A minibinder against biotin--[acetyl-CoA-carboxylase] ligase

A tyrosine on one of the target's helices offers a binder both a broad aromatic ring and a hydroxyl group. It belongs to biotin--[acetyl-CoA-carboxylase] ligase from Pasteurellaceae, at a site where that helix lies beside a beta strand. The binder is a minibinder of 63 residues. All structures and binding effects described here come from computation, and none has been measured.

Target sequence: MGIFRRISFERTFNPTVSLNGLSSVLGLATAEVLNEMGAEVKLKWPNDLLLFGRKLAGILVEIVNAKNGLLNFIVGIGINLSLPQENKIDQPWAELLETLPEIDRNDLAIQLVKKWYQYLTIFEQQGMHAFFQRWIKLDYFFGQEVNIISEKEIVCGIEQGIDEEGYLLVALNNGVLRKFNGGEVSLRKKE

Starting binder sequence: DLEELRELARELIKFGREKGYKPVRIIITEDGELEVEFVRKTENGIRWLIIRANLSSSSSRRR

The predicted pose of the binder on its target:
Amino acid sequence: MGIFRRISFERTFNPTVSLNGLSSVLGLATAEVLNEMGAEVKLKWPNDLLLFGRKLAGILVEIVNAKNGLLNFIVGIGINLSLPQENKIDQPWAELLETLPEIDRNDLAIQLVKKWYQYLTIFEQQGMHAFFQRWIKLDYFFGQEVNIISEKEIVCGIEQGIDEEGYLLVALNNGVLRKFNGGEVSLRKKE
Amino acid sequence: DLEELRELARELIKFGREKGYKPVRIIITEDGELEVEFVRKTENGIRWLIIRANLSSSSSRRR
Repeated sequence: MGIFRRISFERTFNPTVSLNGLSSVLGLATAEVLNEMGAEVKLKWPNDLLLFGRKLAGILVEIVNAKNGLLNFIVGIGINLSLPQENKIDQPWAELLETLPEIDRNDLAIQLVKKWYQYLTIFEQQGMHAFFQRWIKLDYFFGQEVNIISEKEIVCGIEQGIDEEGYLLVALNNGVLRKFNGGEVSLRKKE
Repeated sequence: DLEELRELARELIKFGREKGYKPVRIIITEDGELEVEFVRKTENGIRWLIIRANLSSSSSRRR
């Protein structure tokens, strides 16, 4: 039994394209591929895929070269397929083989590559606007109380999905709606 | 494992060519790394596409 631990793309965009929300779009693409295969994947803003409320996969975006008039970046995914038994107690991770035990890993890789290429092409033209409503439909924490954790504070509120630019929306107890950018905050279940 | 990676490489090359890319480098290693590098010439310059996959496991006894 083999494992896909990582798949990554390195690709270029026109230099005026904002990469905000890109990890969320690729999370959506990945969730859609896996759910078409019979999984029940949900999304956790900004870059996590969950299975049964536990982390299945994470997506990372890294800018490689913004020089020479092109925006060059790497996007990658790490997927938990099957973990050694002694490691399961340390973290509450999900494994893909829990729901797709007969998955063909080359077929998965090809389907991910095709969907990622398609969605990256759309994203270059239309940004997060083309995707955010579908993302919300898979949002694990939509309507739930969450903590948003940064270097200096914890903000509590009701998660309201993402906006058309990929910012997280949280309704605070005082009625204020706050937006959060990925990268410097973490989202956690309250309690 | 190597034959599985070779098959994946063939599918990636087919996909890249369908999108107008030319494969320029293919790397397959015994520890399960695959990399396919593509280029496409456009009116706005050269566009790169590099796809990497890693099938290896730090614990190789999962079945």

The tyrosine is the target's Y117, and the starting binder meets it with F15, K19, Y21 and L49. The binder's first helix runs along the target helix, where L8, E11, L12 and F15 together cover the target's N106, A109, I110, V113 and K114, while binder D1 and E4 form salt bridges with target R105. The binder's third strand pairs with the target strand, with binder I50, R52 and N54 making backbone hydrogen bonds to target E10, S8 and R6, respectively. Each trial mutates the current lead, the best design so far, and is judged against it.

Trial 1 introduces E7K/I51P/R63E, and predicted affinity decreases sharply. Binder position 51, in the third strand, still touches target F9 and V113 as a proline, but the pose shifts and binder E4 loses its salt bridge to target R105. Proline lacks an amide hydrogen and fits poorly in a sheet, so a distorted strand is a plausible cause. The other mutated positions make little or no contact, although their effects cannot be separated from the proline's.

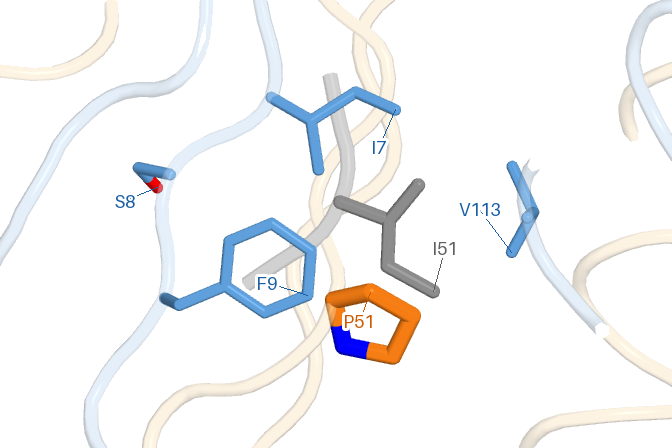
I51P is shown with target I7, S8, F9 and V113, with the old side chain in gray, the new one in orange and target residues in blue. In every panel, a dashed line is a polar contact in that particular model; the discussion ignores those that don't recur across predictions.

With L8K/L12M/R62Q in trial 2, predicted affinity also decreases steeply. The binder can no longer be placed reliably, so its new contacts are unknown. Its helical leucines had covered target N106, A109, I110 and V113, a largely nonpolar surface. Burying a charged lysine there would probably be costly, though the methionine may share the blame.

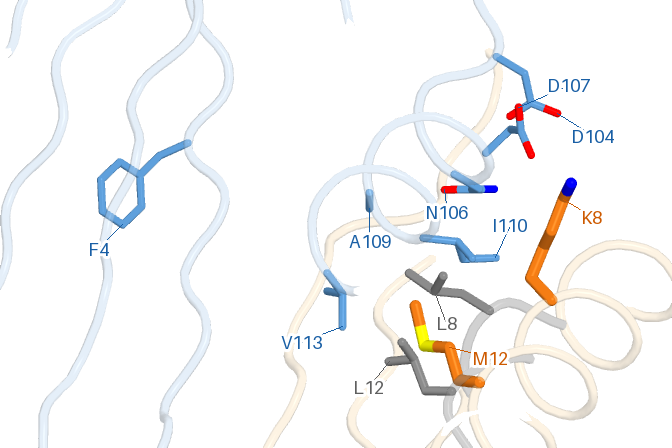
L8K and L12M are shown with target residues including N106, A109, I110 and V113.

Trial 3 tests E7F/A53R and gives a large decrease in predicted affinity. Binder A53, in the third strand, only grazed target F4, R6 and I7. The arginine reaches target N106 with a hydrogen bond, while the new phenylalanine finds no lasting partner. The pose moves, and binder E4, L8 and L12 lose contacts along the target helix, suggesting that the long arginine pries the surfaces apart.

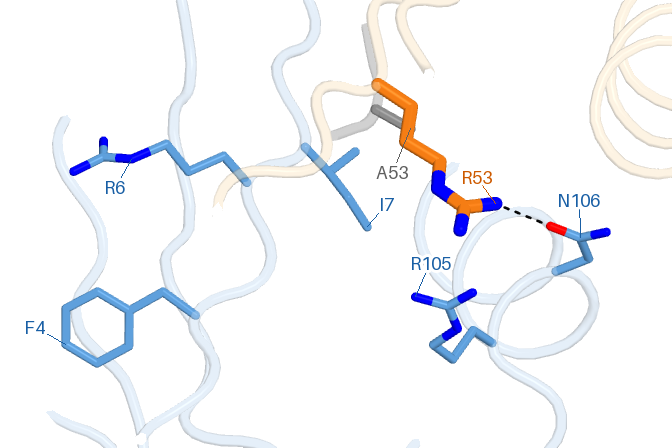
A53R is shown with target F4, R6, I7, R105 and N106.

Predicted affinity decreases in trial 4, with Y21R/L49I/L55F. Binder R21, in a loop, hydrogen bonds to target Y117 where the tyrosine had packed against it, but also brings a positive charge near target R11. In the strand, binder I49 loses the leucine's contact with target F9 and only brushes Y117. Binder F55, in the following loop, keeps target R105 but lets go of F4. Both repulsion and poorer packing could contribute.

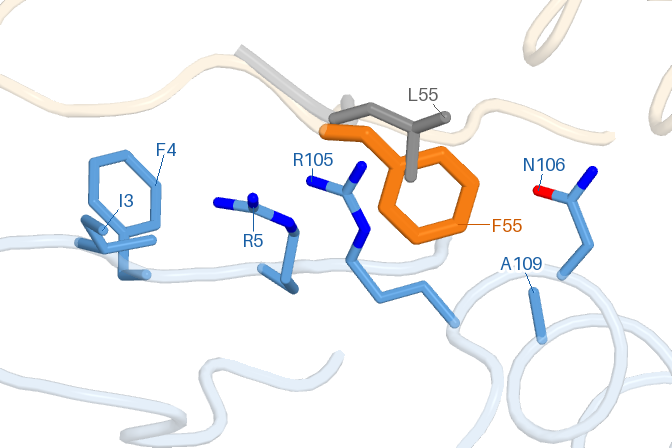
L55F is shown with target residues including F4, R105 and N106.

In trial 5, I50R/R62L leaves predicted affinity essentially unchanged. Binder R50 preserves the backbone pairing with target E10 and forms a salt bridge to it, but binder R52 loses its own bridge to that glutamate. One ion pair thus appears simply to replace another. The leucine removes a positive charge from near target R5, with no evident net benefit. The starting design remains the current lead.

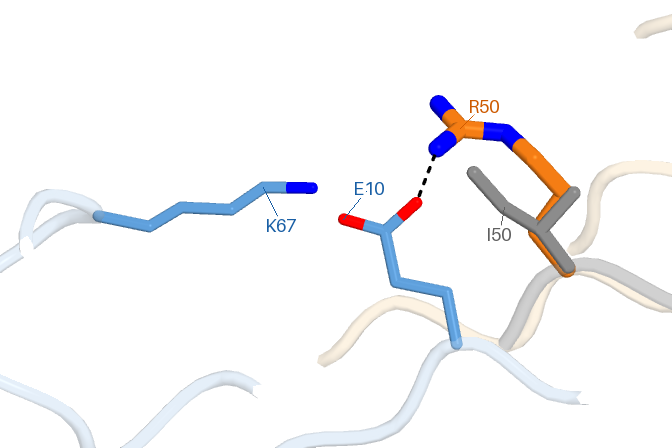
I50R is shown with target E10 and K67.

F15M/I51F, in trial 6, decreases predicted affinity greatly. Binder M15 still reaches target V113 and K114 but no longer touches Y117. Binder F51 keeps the isoleucine's partners, target F9 and V113, while binder L12 loses V113. Losing the aromatic contact with the tyrosine may matter, as may crowding by a larger ring between strand and helix.

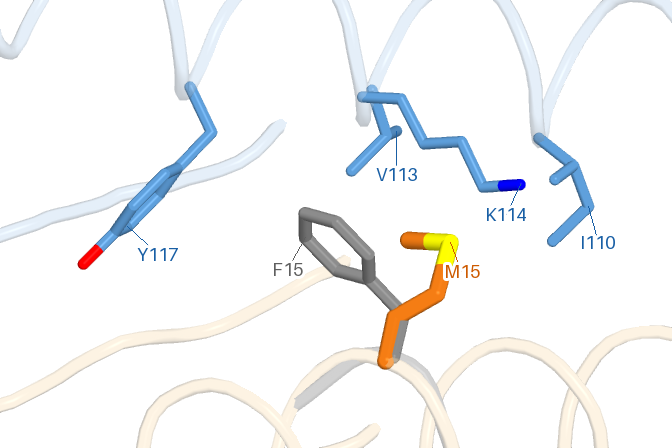
F15M is shown with target I110, V113, K114 and Y117.

Trial 7 combines E11W/L49Q/R52T, and predicted affinity stays about level. On the helix, binder W11 extends the glutamate's contact with target I110 to V113 and K114. On the strand, binder Q49 keeps target F9 but loses Y117, and binder T52 has neither the backbone pairing with target S8 nor the salt bridge to E10. The pose shifts, and the tryptophan's wider coverage may offset these losses.

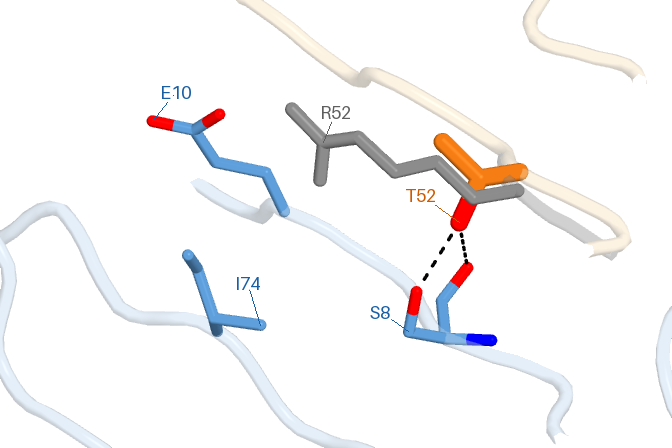
R52T is shown with target S8, E10 and I74.

Trial 8 makes the single mutation W48T, and predicted affinity increases. Tryptophan and threonine alike only skim target E10, R11 and T12, so the contacts do not explain the gain. Threonine branches at its beta carbon and generally suits strands, so it may steady the binder's third strand. This design becomes the current lead.

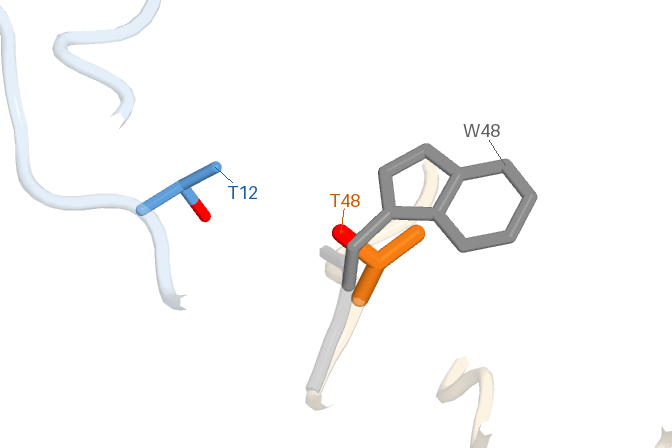
W48T is shown with target T12.

With N54D/L55Y in trial 9, predicted affinity increases again. Binder D54 keeps its backbone pairing with target R6 and now packs against that residue, in a positively charged region that should suit an aspartate. In the current lead, binder L55 makes a backbone hydrogen bond to target R105. The tyrosine packs against target R5 and R105, and its side chain hydrogen bonds to the R105 backbone and to N106. The phenylalanine of trial 4 has no hydroxyl for such bonds, which suggests a role for that group, although neither position is tested alone. Both mutations join W48T in the current lead.

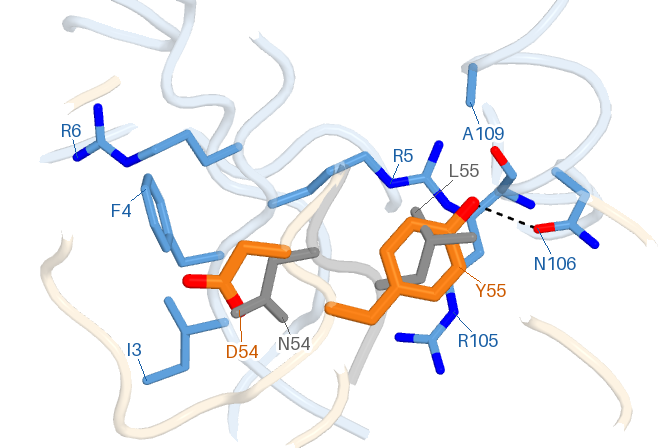
L55Y and N54D are shown with target residues including R5, R6, R105 and N106.

R63K, in trial 10, makes no appreciable difference to predicted affinity. The mutation preserves the charge at the binder's C-terminus, and neither side chain stays in touch with the target.

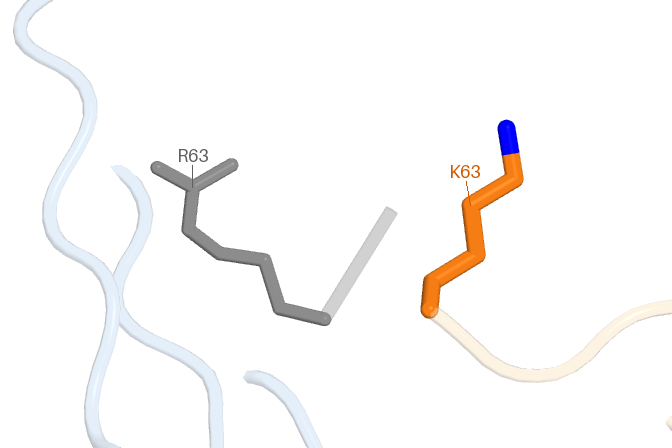
R63K is shown with the old binder laid onto the new pose and no target residue near enough to be drawn.

Predicted affinity holds roughly steady in trial 11, with I46L/R52T/S58P. Binder T52 here retains the backbone pairing with target S8 and trades the arginine's salt bridge with E10 for a hydrogen bond to S8. A short polar side chain seems an adequate substitute. Binder L46 and P58 make only glancing contact with target L70 and F4, respectively.

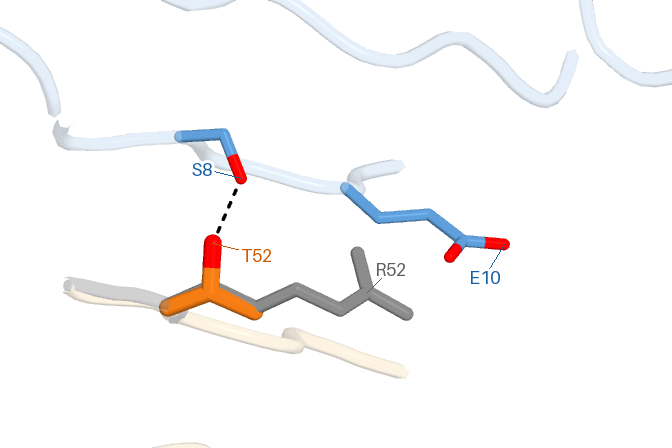
R52T is shown with target S8 and E10.

Trial 12 applies F15A/T48E/R63E, and predicted affinity decreases. Binder A15 scarcely reaches target K114 and gives up V113 and Y117. Binder E48 gains hydrogen bonds to target T12 and N72 but sits near the like charge of target E10, while binder E63 stays free of the target. The new polar contacts apparently cannot make up for the missing ring, the repulsion or both.

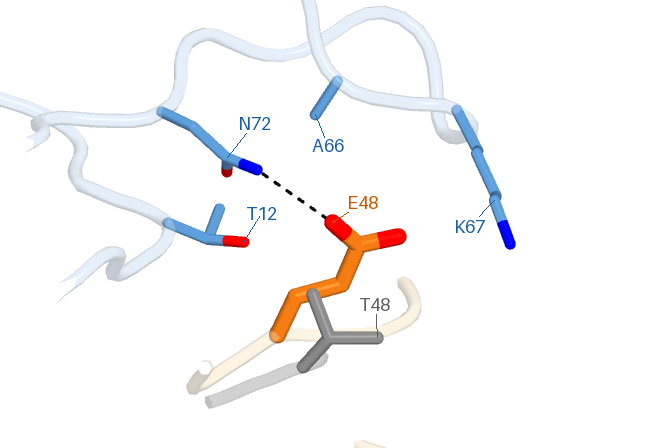
T48E is shown with target T12, A66, K67 and N72.

For F15V/L49R/R52H in trial 13, the result is a decrease in predicted affinity. Binder V15 touches only target I110, and binder R49 exchanges packing on target F9 and Y117 for an unfavorable approach to R11. The strand pairing slips, so that binder H52 bonds to target R5 and R6 while binder I50 takes over S8. Binder Y21 also leaves target Y117, and this broad retreat from the tyrosine is a likely contributor.

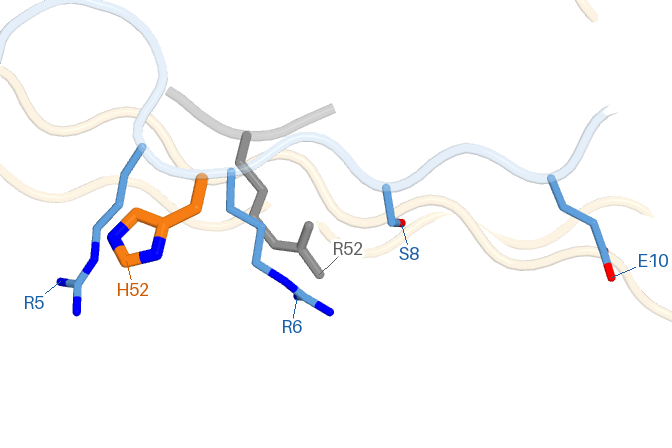
R52H is shown with target R5, R6, S8 and E10.

Trial 14 pairs K19N/R52T, with little change in predicted affinity. The pose shifts, but binder N19, on the first helix, rests against target Y117 as the lysine did, and binder T52 again hydrogen bonds to target S8. Neither positive charge seems essential. The design from trial 9 remains the current lead.

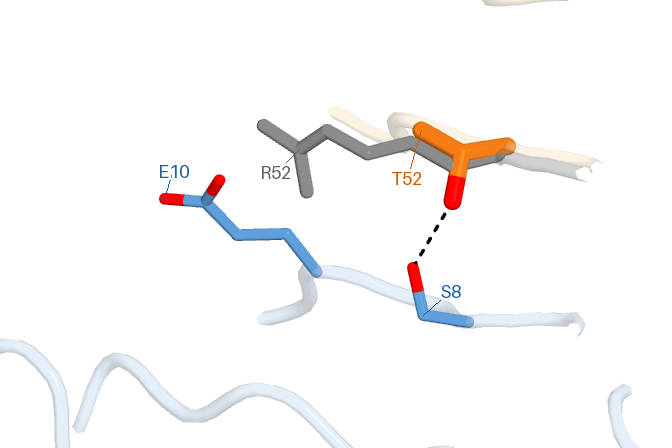
R52T is shown beside target S8 and E10.

In trial 15, L12I/G16L/K19N increases predicted affinity. Binder I12 keeps the leucine's contacts with target I110 and V113, and binder N19 stays against target Y117. Binder G16 had no lasting contact, whereas the leucine packs on that tyrosine. Nearby, binder L49 gains target R11, while binder L8 loses target I110 and binder F15 loses V113. Leucine adds nonpolar surface and favors a helix more than glycine does, making G16L a plausible source of the gain, though it is not isolated. All three mutations are kept.

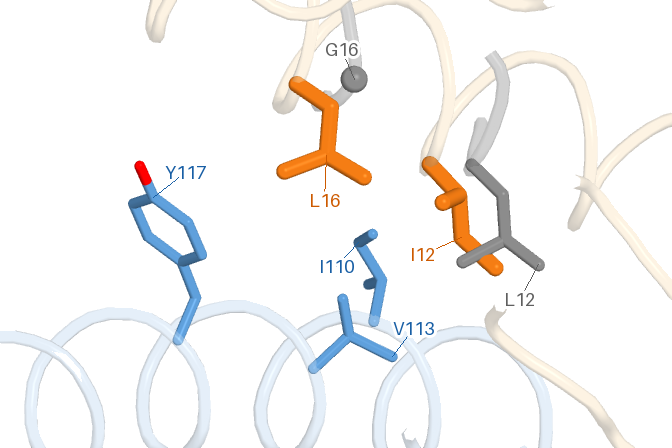
L12I and G16L are shown with target I110, V113 and Y117.

The best design overall is that of trial 15, carrying L12I/G16L/K19N/W48T/N54D/L55Y. Its predicted affinity is far higher than that of the start, and its interface is modelled with confidence.

Final binder sequence: DLEELRELAREIIKFLRENGYKPVRIIITEDGELEVEFVRKTENGIRTLIIRADYSSSSSRRR

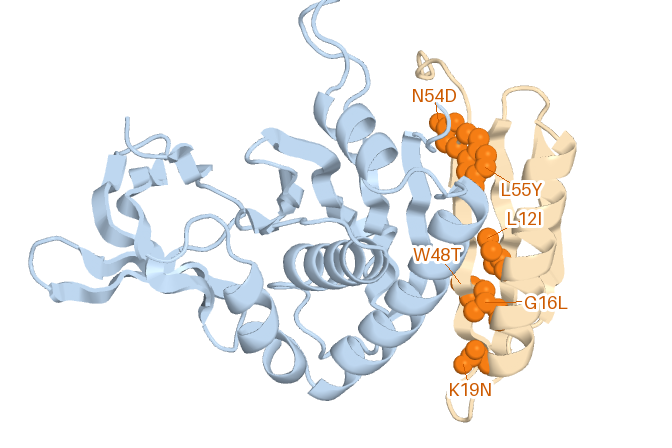
The final complex is shown with the target in pale blue, the binder in pale orange and the side chains that differ from the start as orange spheres.

For this target, the predictions favor a binder that surrounds target Y117 with F15, L16, Y21 and L49, with either lysine or asparagine at binder position 19. They favor aliphatic side chains at binder positions 8 and 12 against the target helix, and isoleucine at 51 against target F9 and V113. Binder positions 50, 52 and 54 should keep their backbone pairing with the target strand, with threonine preferred to tryptophan at 48 and either arginine or threonine at 52. Near target R5, R6, R105 and N106, the favored arrangement is binder D54 with Y55, alongside the salt bridge from binder E4 to R105.

The predictions disfavor designs that replace binder F15 with a smaller or nonaromatic residue, put proline or phenylalanine at 51, or place a long charged side chain at 8 or 53. They also argue against arginine at binder positions 21 and 49, near target R11, and glutamate at 48, near target E10. These cautions all come from combined mutations, so they apply more firmly to the combinations than to any single residue.